Side-chain swaps in a minibinder for a bacterial response regulator

The target is a response regulator from the Terrabacteria group, possibly a single domain of it.

Target sequence: MKSYKILVADDETSIRTMLEMILSADGHEVISVSDGRETLEYLKNNTPDAILLDVRMPDISGLEICSRVKRVSRLKNVPVILLTAMDDQQTQREAKLARADGIIYKPLSGKNLRTRVRSIIEGTAQGFEPEP

Starting binder sequence: DDIKKEEKEKIADAIEKLMLKLIKMILKMMKKMKEEEEDEKDKEKKKKKNKEEKEELKFGFRMLKILFRLYLRLEDQ

The two are predicted to dock like this:
Amino acid sequence: MKSYKILVADDETSIRTMLEMILSADGHEVISVSDGRETLEYLKNNTPDAILLDVRMPDISGLEICSRVKRVSRLKNVPVILLTAMDDQQTQREAKLARADGIIYKPLSGKNLRTRVRSIIEGTAQGFEPEP
Amino acid sequence: DDIKKEEKEKIADAIEKLMLKLIKMILKMMKKMKEEEEDEKDKEKKKKKNKEEKEELKFGFRMLKILFRLYLRLEDQ
């Protein structure tokens, strides 16, 4: 299976630690940052294979960062997967408007986090739930 | 068996929650150890306390490793 370089941005250290453990078990190189400023600093000089991005960070929201990433020629094709505690239609709509490639809901009790992340990166699965 | 699959999924979800709780406990212990190390001035008392806390932390990481192995087995089935 192919290994990817994944940037993980979440202000909660326990969430970052769990994501690092899970994604590293699938062979990925995980770069973790704790806020929006650090996310943007990393992206100035680096192009990861994917970004897992917390929606609610103290300085800059993940939605705003996602929108900026998608407007930069070097980064616009990098998959951005948003992390959120809010499983509602408004949050999913906002993520799509920011051009995110998918959503993963907290707590990370969903099945096959590794498989879902890999599938979104490789373009073999939808990153959003179908609407009724 | 569809029933066994559903039960495995519920167990996997519970393990994920336990892993997160244990990670939070480990991080709290590490923060407490750092703060106590900076405040403690008696070198011998500090040395003994640090050894005891390190053994507790090792146990915490061992438990997390066991839970993570179980988590991966259930996901791979």

Every structure here is computed, and every binding outcome is a prediction drawn from a modeled interface, with nothing measured.

Q: Trial 1 makes the swap E75L in the binder's second helix. The starting design, our first parent sequence, has no reliable placement on the target, so E75 has no known partner. Is predicted binding tighter or looser?

A: Tighter. The binder now settles into a defined position, with L75 against target G110 and K111. Leucine probably offers a nonpolar surface that can be buried here more cheaply than a charged glutamate. This variant becomes the parent sequence.

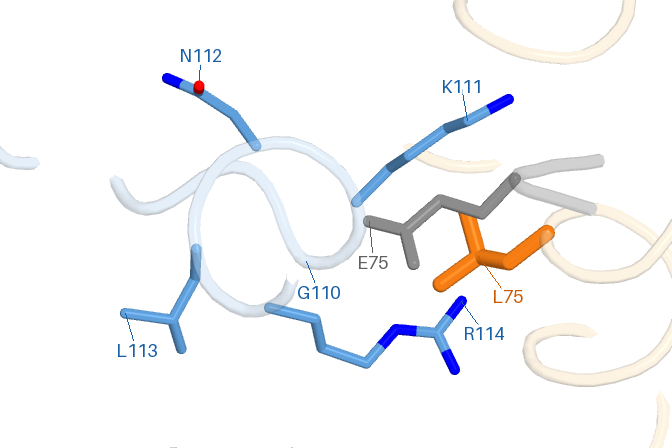
E75L beside target residues G110 to R114, with the old side chain gray, the new one orange and the target's residues blue. Only one of the repeated predictions is pictured each time, with dashes for its possible hydrogen bonds; the text goes by what most predictions agree on, which may be fewer bonds.

Q: Trial 2 combines L20M/L75S. Binder L20, in the first helix, lies against target S14, I15 and M18, and L75 meets target G110 and K111. Is this a predicted upgrade over the parent sequence?

A: No, it is a downgrade, and the model loses track of where the binder sits. Serine gives up most of leucine's nonpolar surface, while methionine is more flexible than the residue it replaces. Either could be responsible, and neither is kept.

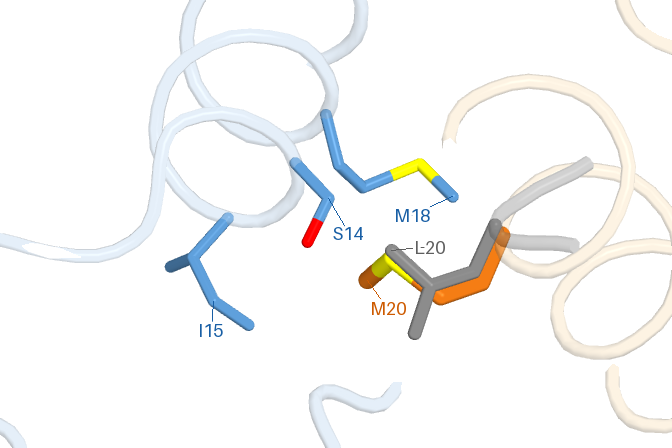
L20M with target S14, I15 and M18.

Q: Trial 3 tries D13L/L64F. Binder D13, in the first helix, only grazes target S109, while L64, in the second, rests on target M21. Would you expect these swaps to help the binder engage?

A: No, they should hinder it badly, and no dependable arrangement emerges. A rigid ring may be too bulky for leucine's place beside target M21, though the loss of the charge at binder position 13 could also matter.

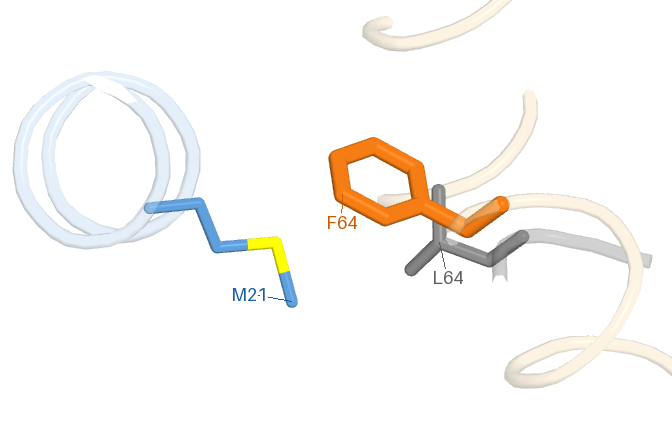
L64F with target M21.

Q: Trial 4 is K5W/Y71W. Binder K5, in the first helix, lies near the like charge of target K111. Y71, in the second, touches target G110 and hydrogen-bonds to its backbone. Is the variant expected to keep, gain or lose binding?

A: It is likely to lose binding, and its placement becomes uncertain. Removing a repulsion ought to help, but tryptophan is larger than tyrosine and lacks its hydroxyl. That may outweigh any relief, although the two swaps cannot be judged separately.

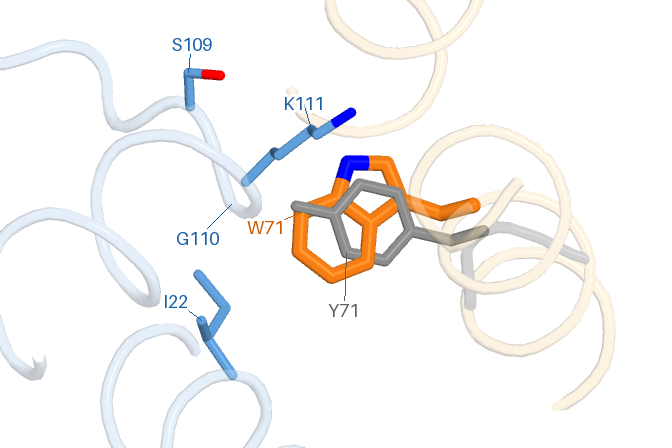
Y71W with target I22, S109, G110 and K111.

Q: Trial 5 brings in E9R/K24A, both in the first helix. Binder E9 has no lasting contact with the target, and K24 leans on target S14. Is the variant likely to gain or lose affinity?

A: It is predicted to lose a great deal, with no clear binding position left. Arginine adds positive charge to the part of the helix near target K111, and alanine removes the long chain that reaches target S14. Both are plausible costs.

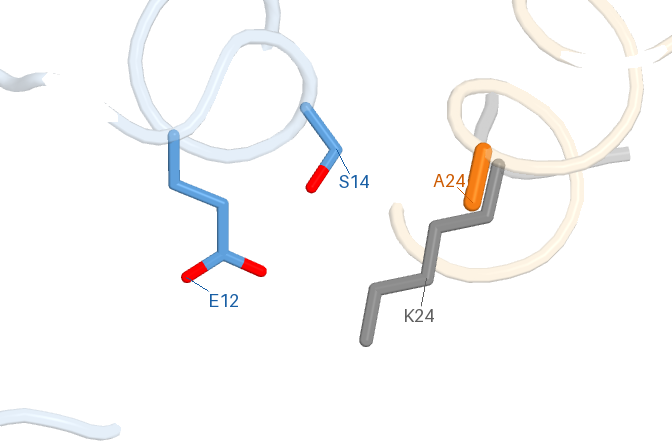
K24A, overlaid on the earlier design's pose, with target E12 and S14.

Q: Trial 6 pairs K24I with L64M, changing the binder residues that touch target S14 and M21, respectively. Does modeled binding match, exceed or fall short of that of the parent sequence?

A: It falls far short, and the model cannot place the binder with confidence. Isoleucine lacks lysine's reach and charge, and methionine trades leucine's branched shape for a flexible chain. Being hydrophobic is apparently not enough at one or both positions.

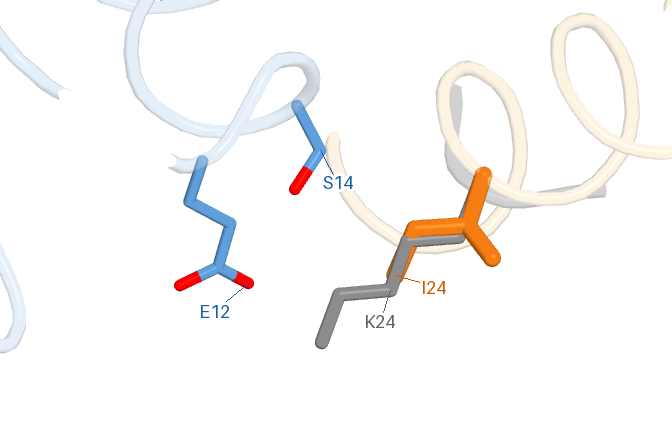
K24I, overlaid on the earlier design's pose, with target E12 and S14.

Q: Trial 7 makes L64F/L75H, putting rings in place of the binder leucines that meet target M21 and target G110 and K111. Is predicted binding tighter or looser?

A: Much looser, without a settled pose. Histidine is flatter and more polar than leucine and may cover its patch poorly. L64F has now appeared in two heavy losses, which makes it suspect, but each time it has company.

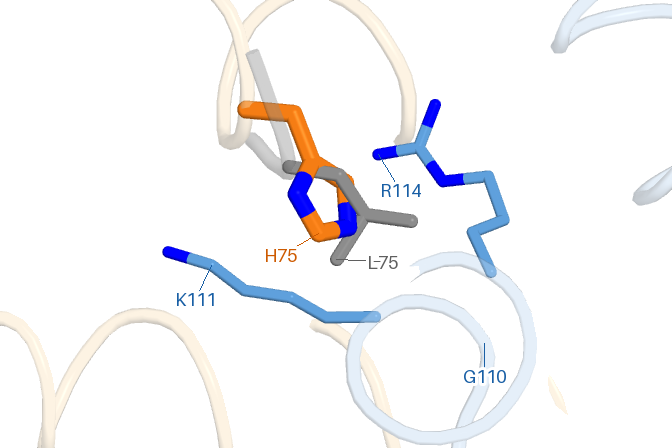
L75H, overlaid on the earlier design's pose, with target G110, K111 and R114.

Q: Trial 8 tests K5D/I23Y in the first helix. Binder K5 sits close to target K111, and I23 nestles among target S14, T17 and M18. Is this an upgrade in predicted binding?

A: No, it is a steep downgrade, and the binder's position is unresolved. Aspartate should suit a neighboring lysine, so the likelier problem is fitting a long tyrosine into the space isoleucine fills. The paired swaps leave that unproven.

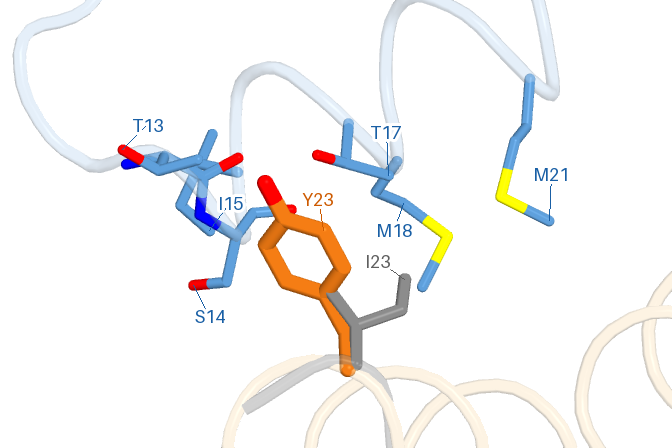
I23Y, overlaid on the earlier design's pose, with target residues including S14, T17, M18 and M21.

Q: Trial 9 makes the single swap F68Y in the second helix, where binder F68 lies across target M21, I22 and A25. Would you expect it to help the binder engage the target?

A: Yes, it should help. Y68 stays against target M21 and A25 and hydrogen-bonds to the backbone of both, though it leaves target I22. The wider interface shifts too. Binder E9 reaches target K111, E16 forms a salt bridge with target R114, and Y71 meets target A25. Meanwhile K5 is no longer close to target K111, L20 leaves target I15, and Y71 gives up its bond to target G110.

The gain may come from the added hydroxyl, the reseating that accompanies it, or both. F68Y joins the parent sequence.

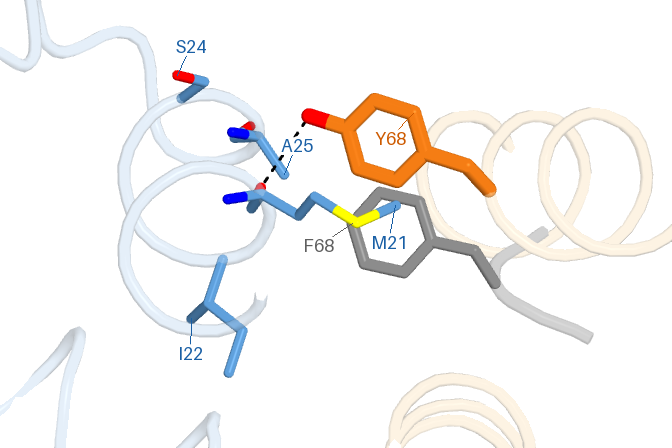
F68Y with target M21, I22, S24 and A25.

Q: Trial 10 changes only K24F, at the binder lysine that lies along target S14. Is the variant expected to keep, gain or lose binding?

A: It is likely to lose much of its binding, and no trustworthy pose remains. This time the cost belongs to position 24 alone. Together with the alanine and isoleucine variants, it suggests that this spot favors a long, flexible, charged side chain over a nonpolar one.

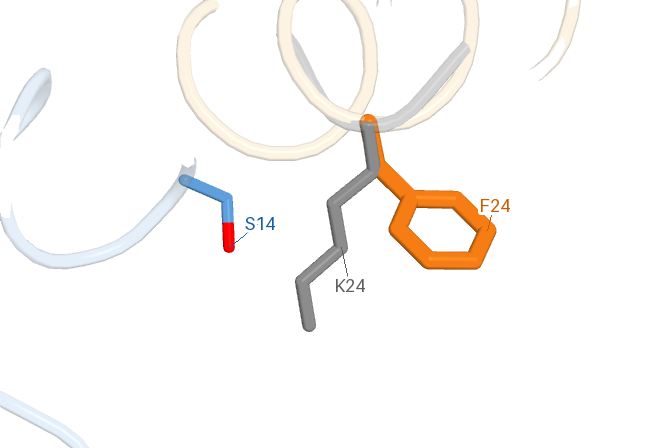
K24F, overlaid on the earlier design's pose, with target S14.

Q: Trial 11 is E9A/L75M. In the current parent sequence, binder E9 touches target K111 and L75 rests against target R114. Is affinity likely to rise or fall?

A: It is predicted to fall sharply, leaving the binder without a defined seat. Alanine removes a negative charge beside a target lysine, and methionine may fit less snugly than leucine. The loss could stem from either.

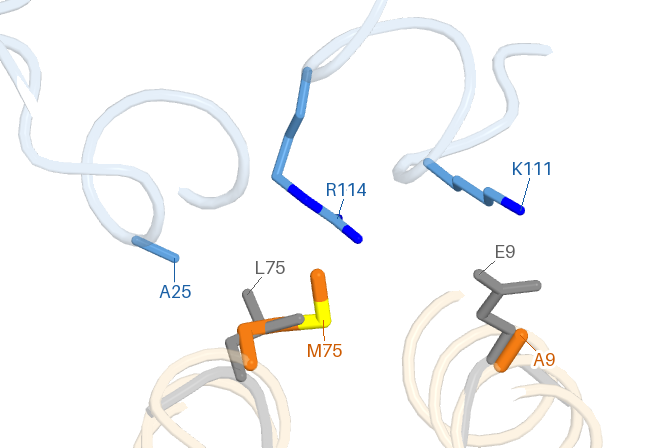
E9A/L75M, overlaid on the earlier design's pose, with target A25, K111 and R114.

Q: Trial 12 tries L27V/K47G. Binder L27, in the first helix, touches target T13 and S14, while K47, in the second, makes no regular contact. Does predicted binding match, exceed or fall short of the parent sequence's?

A: It exceeds it. V27 touches only target T13, and G47 stays clear of the target. A shorter side chain might let the first helix sit more comfortably, but the contacts do not explain the gain or assign it to one swap. Both are carried forward.

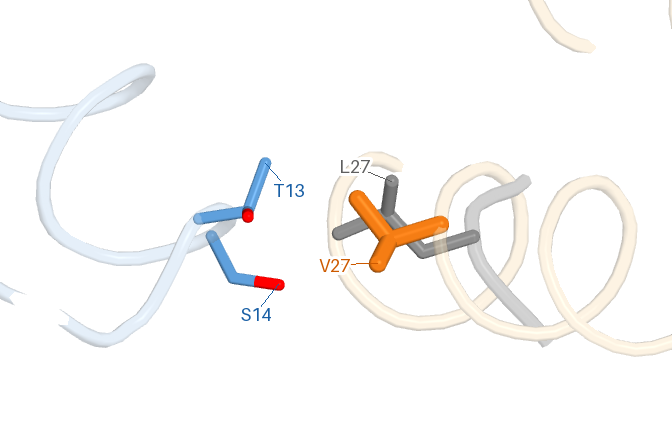
L27V with target T13 and S14.

Q: Trial 13 combines I23Q/L72M. Binder I23 sits among target S14, T17 and M18, and L72, in the second helix, lies on target A25. Is modeled binding tighter or looser?

A: Far looser, and the placement is no longer reliable. Glutamine brings a polar amide into a spot filled by hydrocarbon. As with the tyrosine variant, this suggests a preference for a compact nonpolar residue at 23, although L72M may contribute.

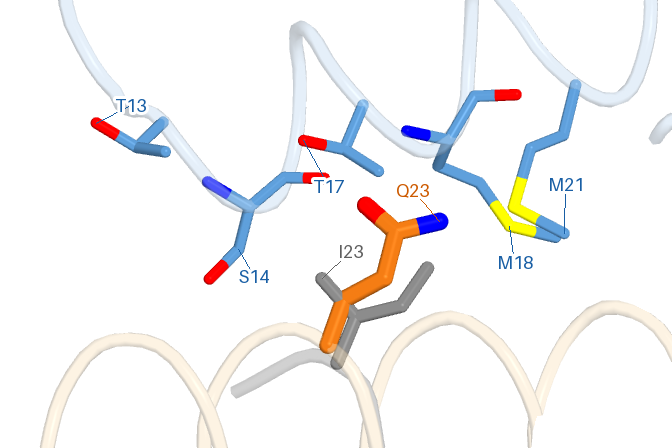
I23Q, overlaid on the earlier design's pose, with target T13, S14, T17, M18 and M21.

Q: Trial 14 makes E9D/L20F. Binder E9 touches target K111, and L20 contacts target S14 and M18. Is this a predicted upgrade over the parent sequence?

A: Yes, it is an upgrade. D9 keeps the contact with target K111 and adds a salt bridge to it, while F20 spans target S14, I15 and M18. The shorter acid seems to position its charge better, and the ring covers more nonpolar surface. Their separate shares are unknown, and both enter the parent sequence.

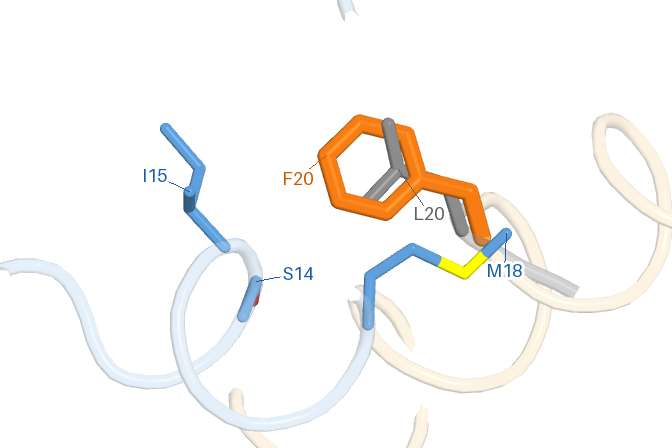
L20F with target S14, I15 and M18.

Q: Trial 15 tests D13E/L72K. Binder D13 now has no persistent target contact, and L72 rests on target A25. Would you expect the pair to help engagement?

A: Yes, it should help. E13 still has no regular partner, and K72 keeps the contact with target A25, presumably through its hydrocarbon stem. Binder Y71 gains contact with target I22, while Y68 loses its hydrogen bond to target M21. A small adjustment of the second helix may be involved, but the cause is unclear. Both swaps are kept.

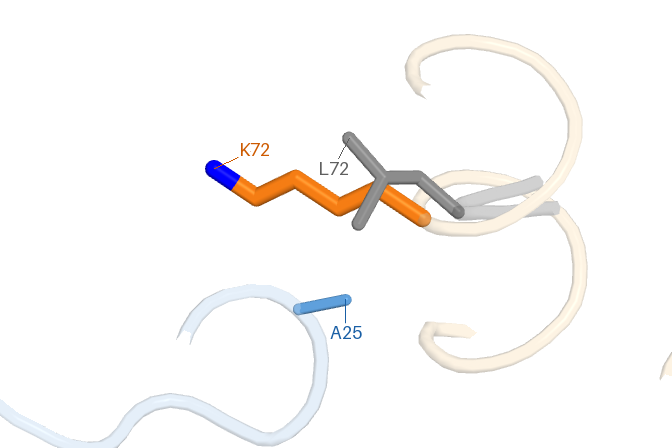
L72K with target A25.

Q: Trial 16 is M33I/E37R, at two positions late in the binder's first helix that have no sustained contact with the target. Is binding expected to be kept, gained or lost?

A: It is likely to be kept at about the same level. Neither I33 nor R37 engages the target, which probably explains why even a charge reversal matters little. The parent sequence stays as it is.

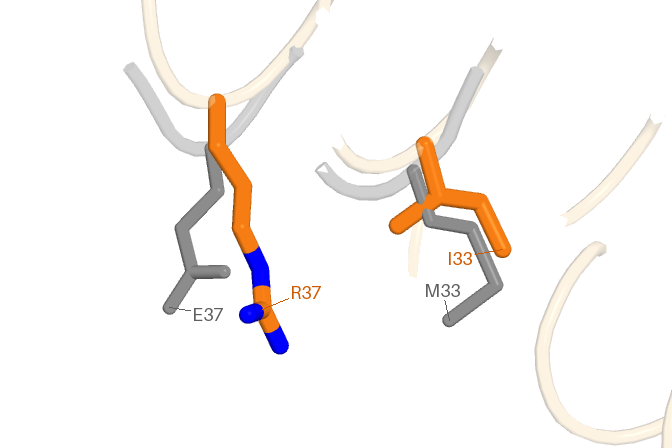
M33I/E37R, with no target residue near enough to be drawn.

Q: Trial 17 makes F20V alone, replacing the binder ring that covers target S14, I15 and M18. Is the variant likely to gain or lose affinity?

A: It is predicted to lose a lot. V20 reaches only target M18, and binder E16 and M19 both lose their contact with that methionine, although V27 picks up target S14. Valine appears too small to fill this space and keep its neighbors seated, so F20 stays.

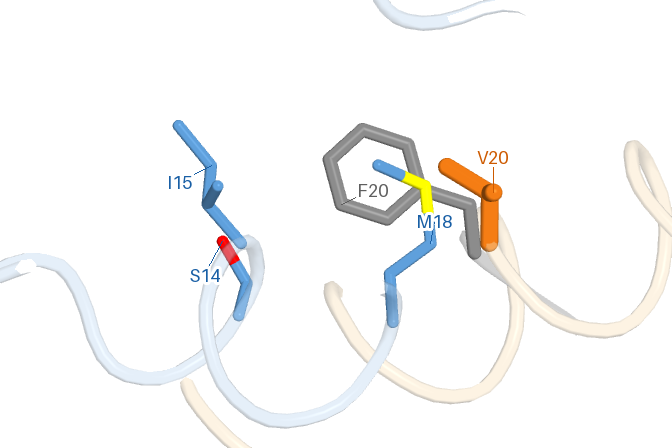
F20V with target S14, I15 and M18.

Q: Trial 18 restores phenylalanine with Y68F. Binder Y68 lies on target M21 and A25 and hydrogen-bonds to the backbone of the latter. Does predicted binding match, exceed or fall short of the parent sequence's?

A: It roughly matches it. F68 keeps both nonpolar contacts without the hydrogen bond. The hydroxyl that helps in trial 9 seems dispensable here, perhaps because the swaps adopted since then hold the binder in place. The parent sequence keeps Y68.

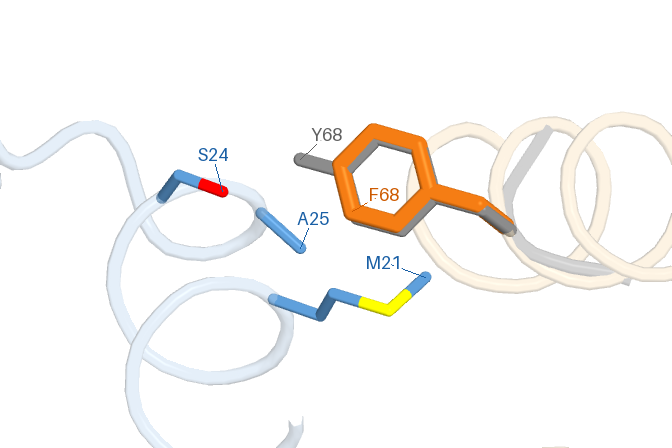
Y68F with target M21, S24 and A25.

Q: Trial 19 makes E6K near the start of the first helix, where binder E6 has no steady partner on the target. Is predicted binding tighter or looser?

A: Neither, really. K6 also makes no lasting contact, so the charge at this position probably matters little. The swap is not adopted.

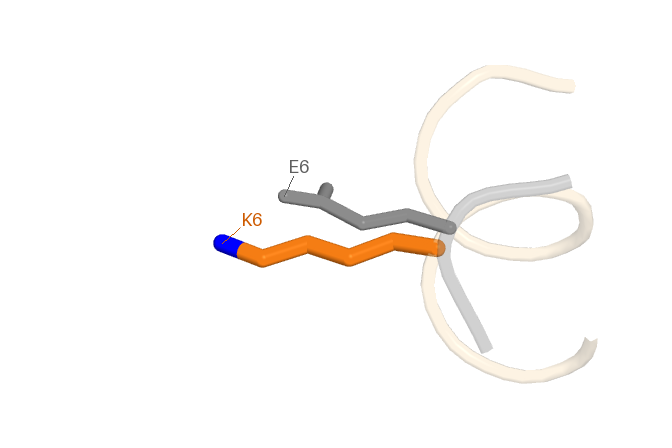
E6K, with no target residue close enough to be shown.

The best design overall comes from trial 15 and carries E9D/D13E/L20F/L27V/K47G/F68Y/L72K/E75L. It is predicted to bind far better than the starting design, with a confidently modeled interface.

Final binder sequence: DDIKKEEKDKIAEAIEKLMFKLIKMIVKMMKKMKEEEEDEKDKEKKGKKNKEEKEELKFGFRMLKILYRLYKRLLDQ

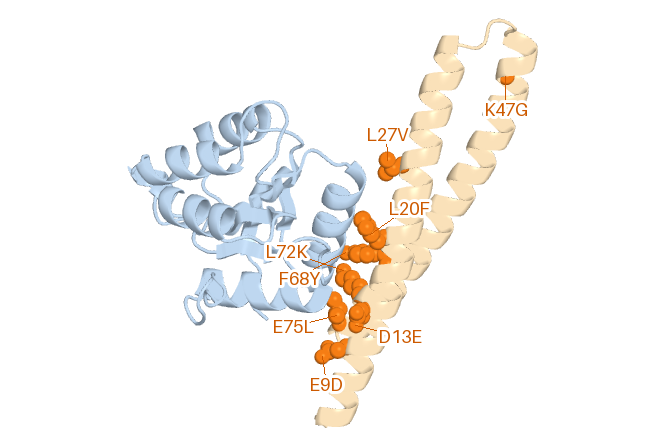
The whole final complex, with the target pale blue, the binder pale orange and the side chains that differ from the start as orange spheres.

The predictions favor a binder that covers the target's helical face from T13 to A25 with well-fitted nonpolar side chains. On the binder's first helix, that means a large residue such as F20 over target S14, I15 and M18, and a compact I23 against target S14, T17, M18 and M21. Binder M19 adds cover for target M18, and V27 meets target T13. On the second helix, L64 and an aromatic ring at 68 cover target M21, while Y68, Y71, K72 and L75 gather around target A25. Leucine is the best supported choice at 75, where it also touches target R114.

The predictions also favor acids facing the target's basic residues. Binder D9 pairs with target K111, and E16 pairs with target R114 while hydrogen-bonding to the backbone of target G110. Binder Y71 adds a hydrogen bond to target R114.

The clearest things to avoid are shrinking binder position 20 to valine and replacing K24 with phenylalanine. Other nonpolar residues at 24, bulky or polar ones at 23, loss of the acid at 9, tryptophan at 71 and replacement of L64 or L75 also look unfavorable, though only from paired swaps. Binder positions 6, 33 and 37 appear tolerant, and the swaps tried there bring no predicted gain.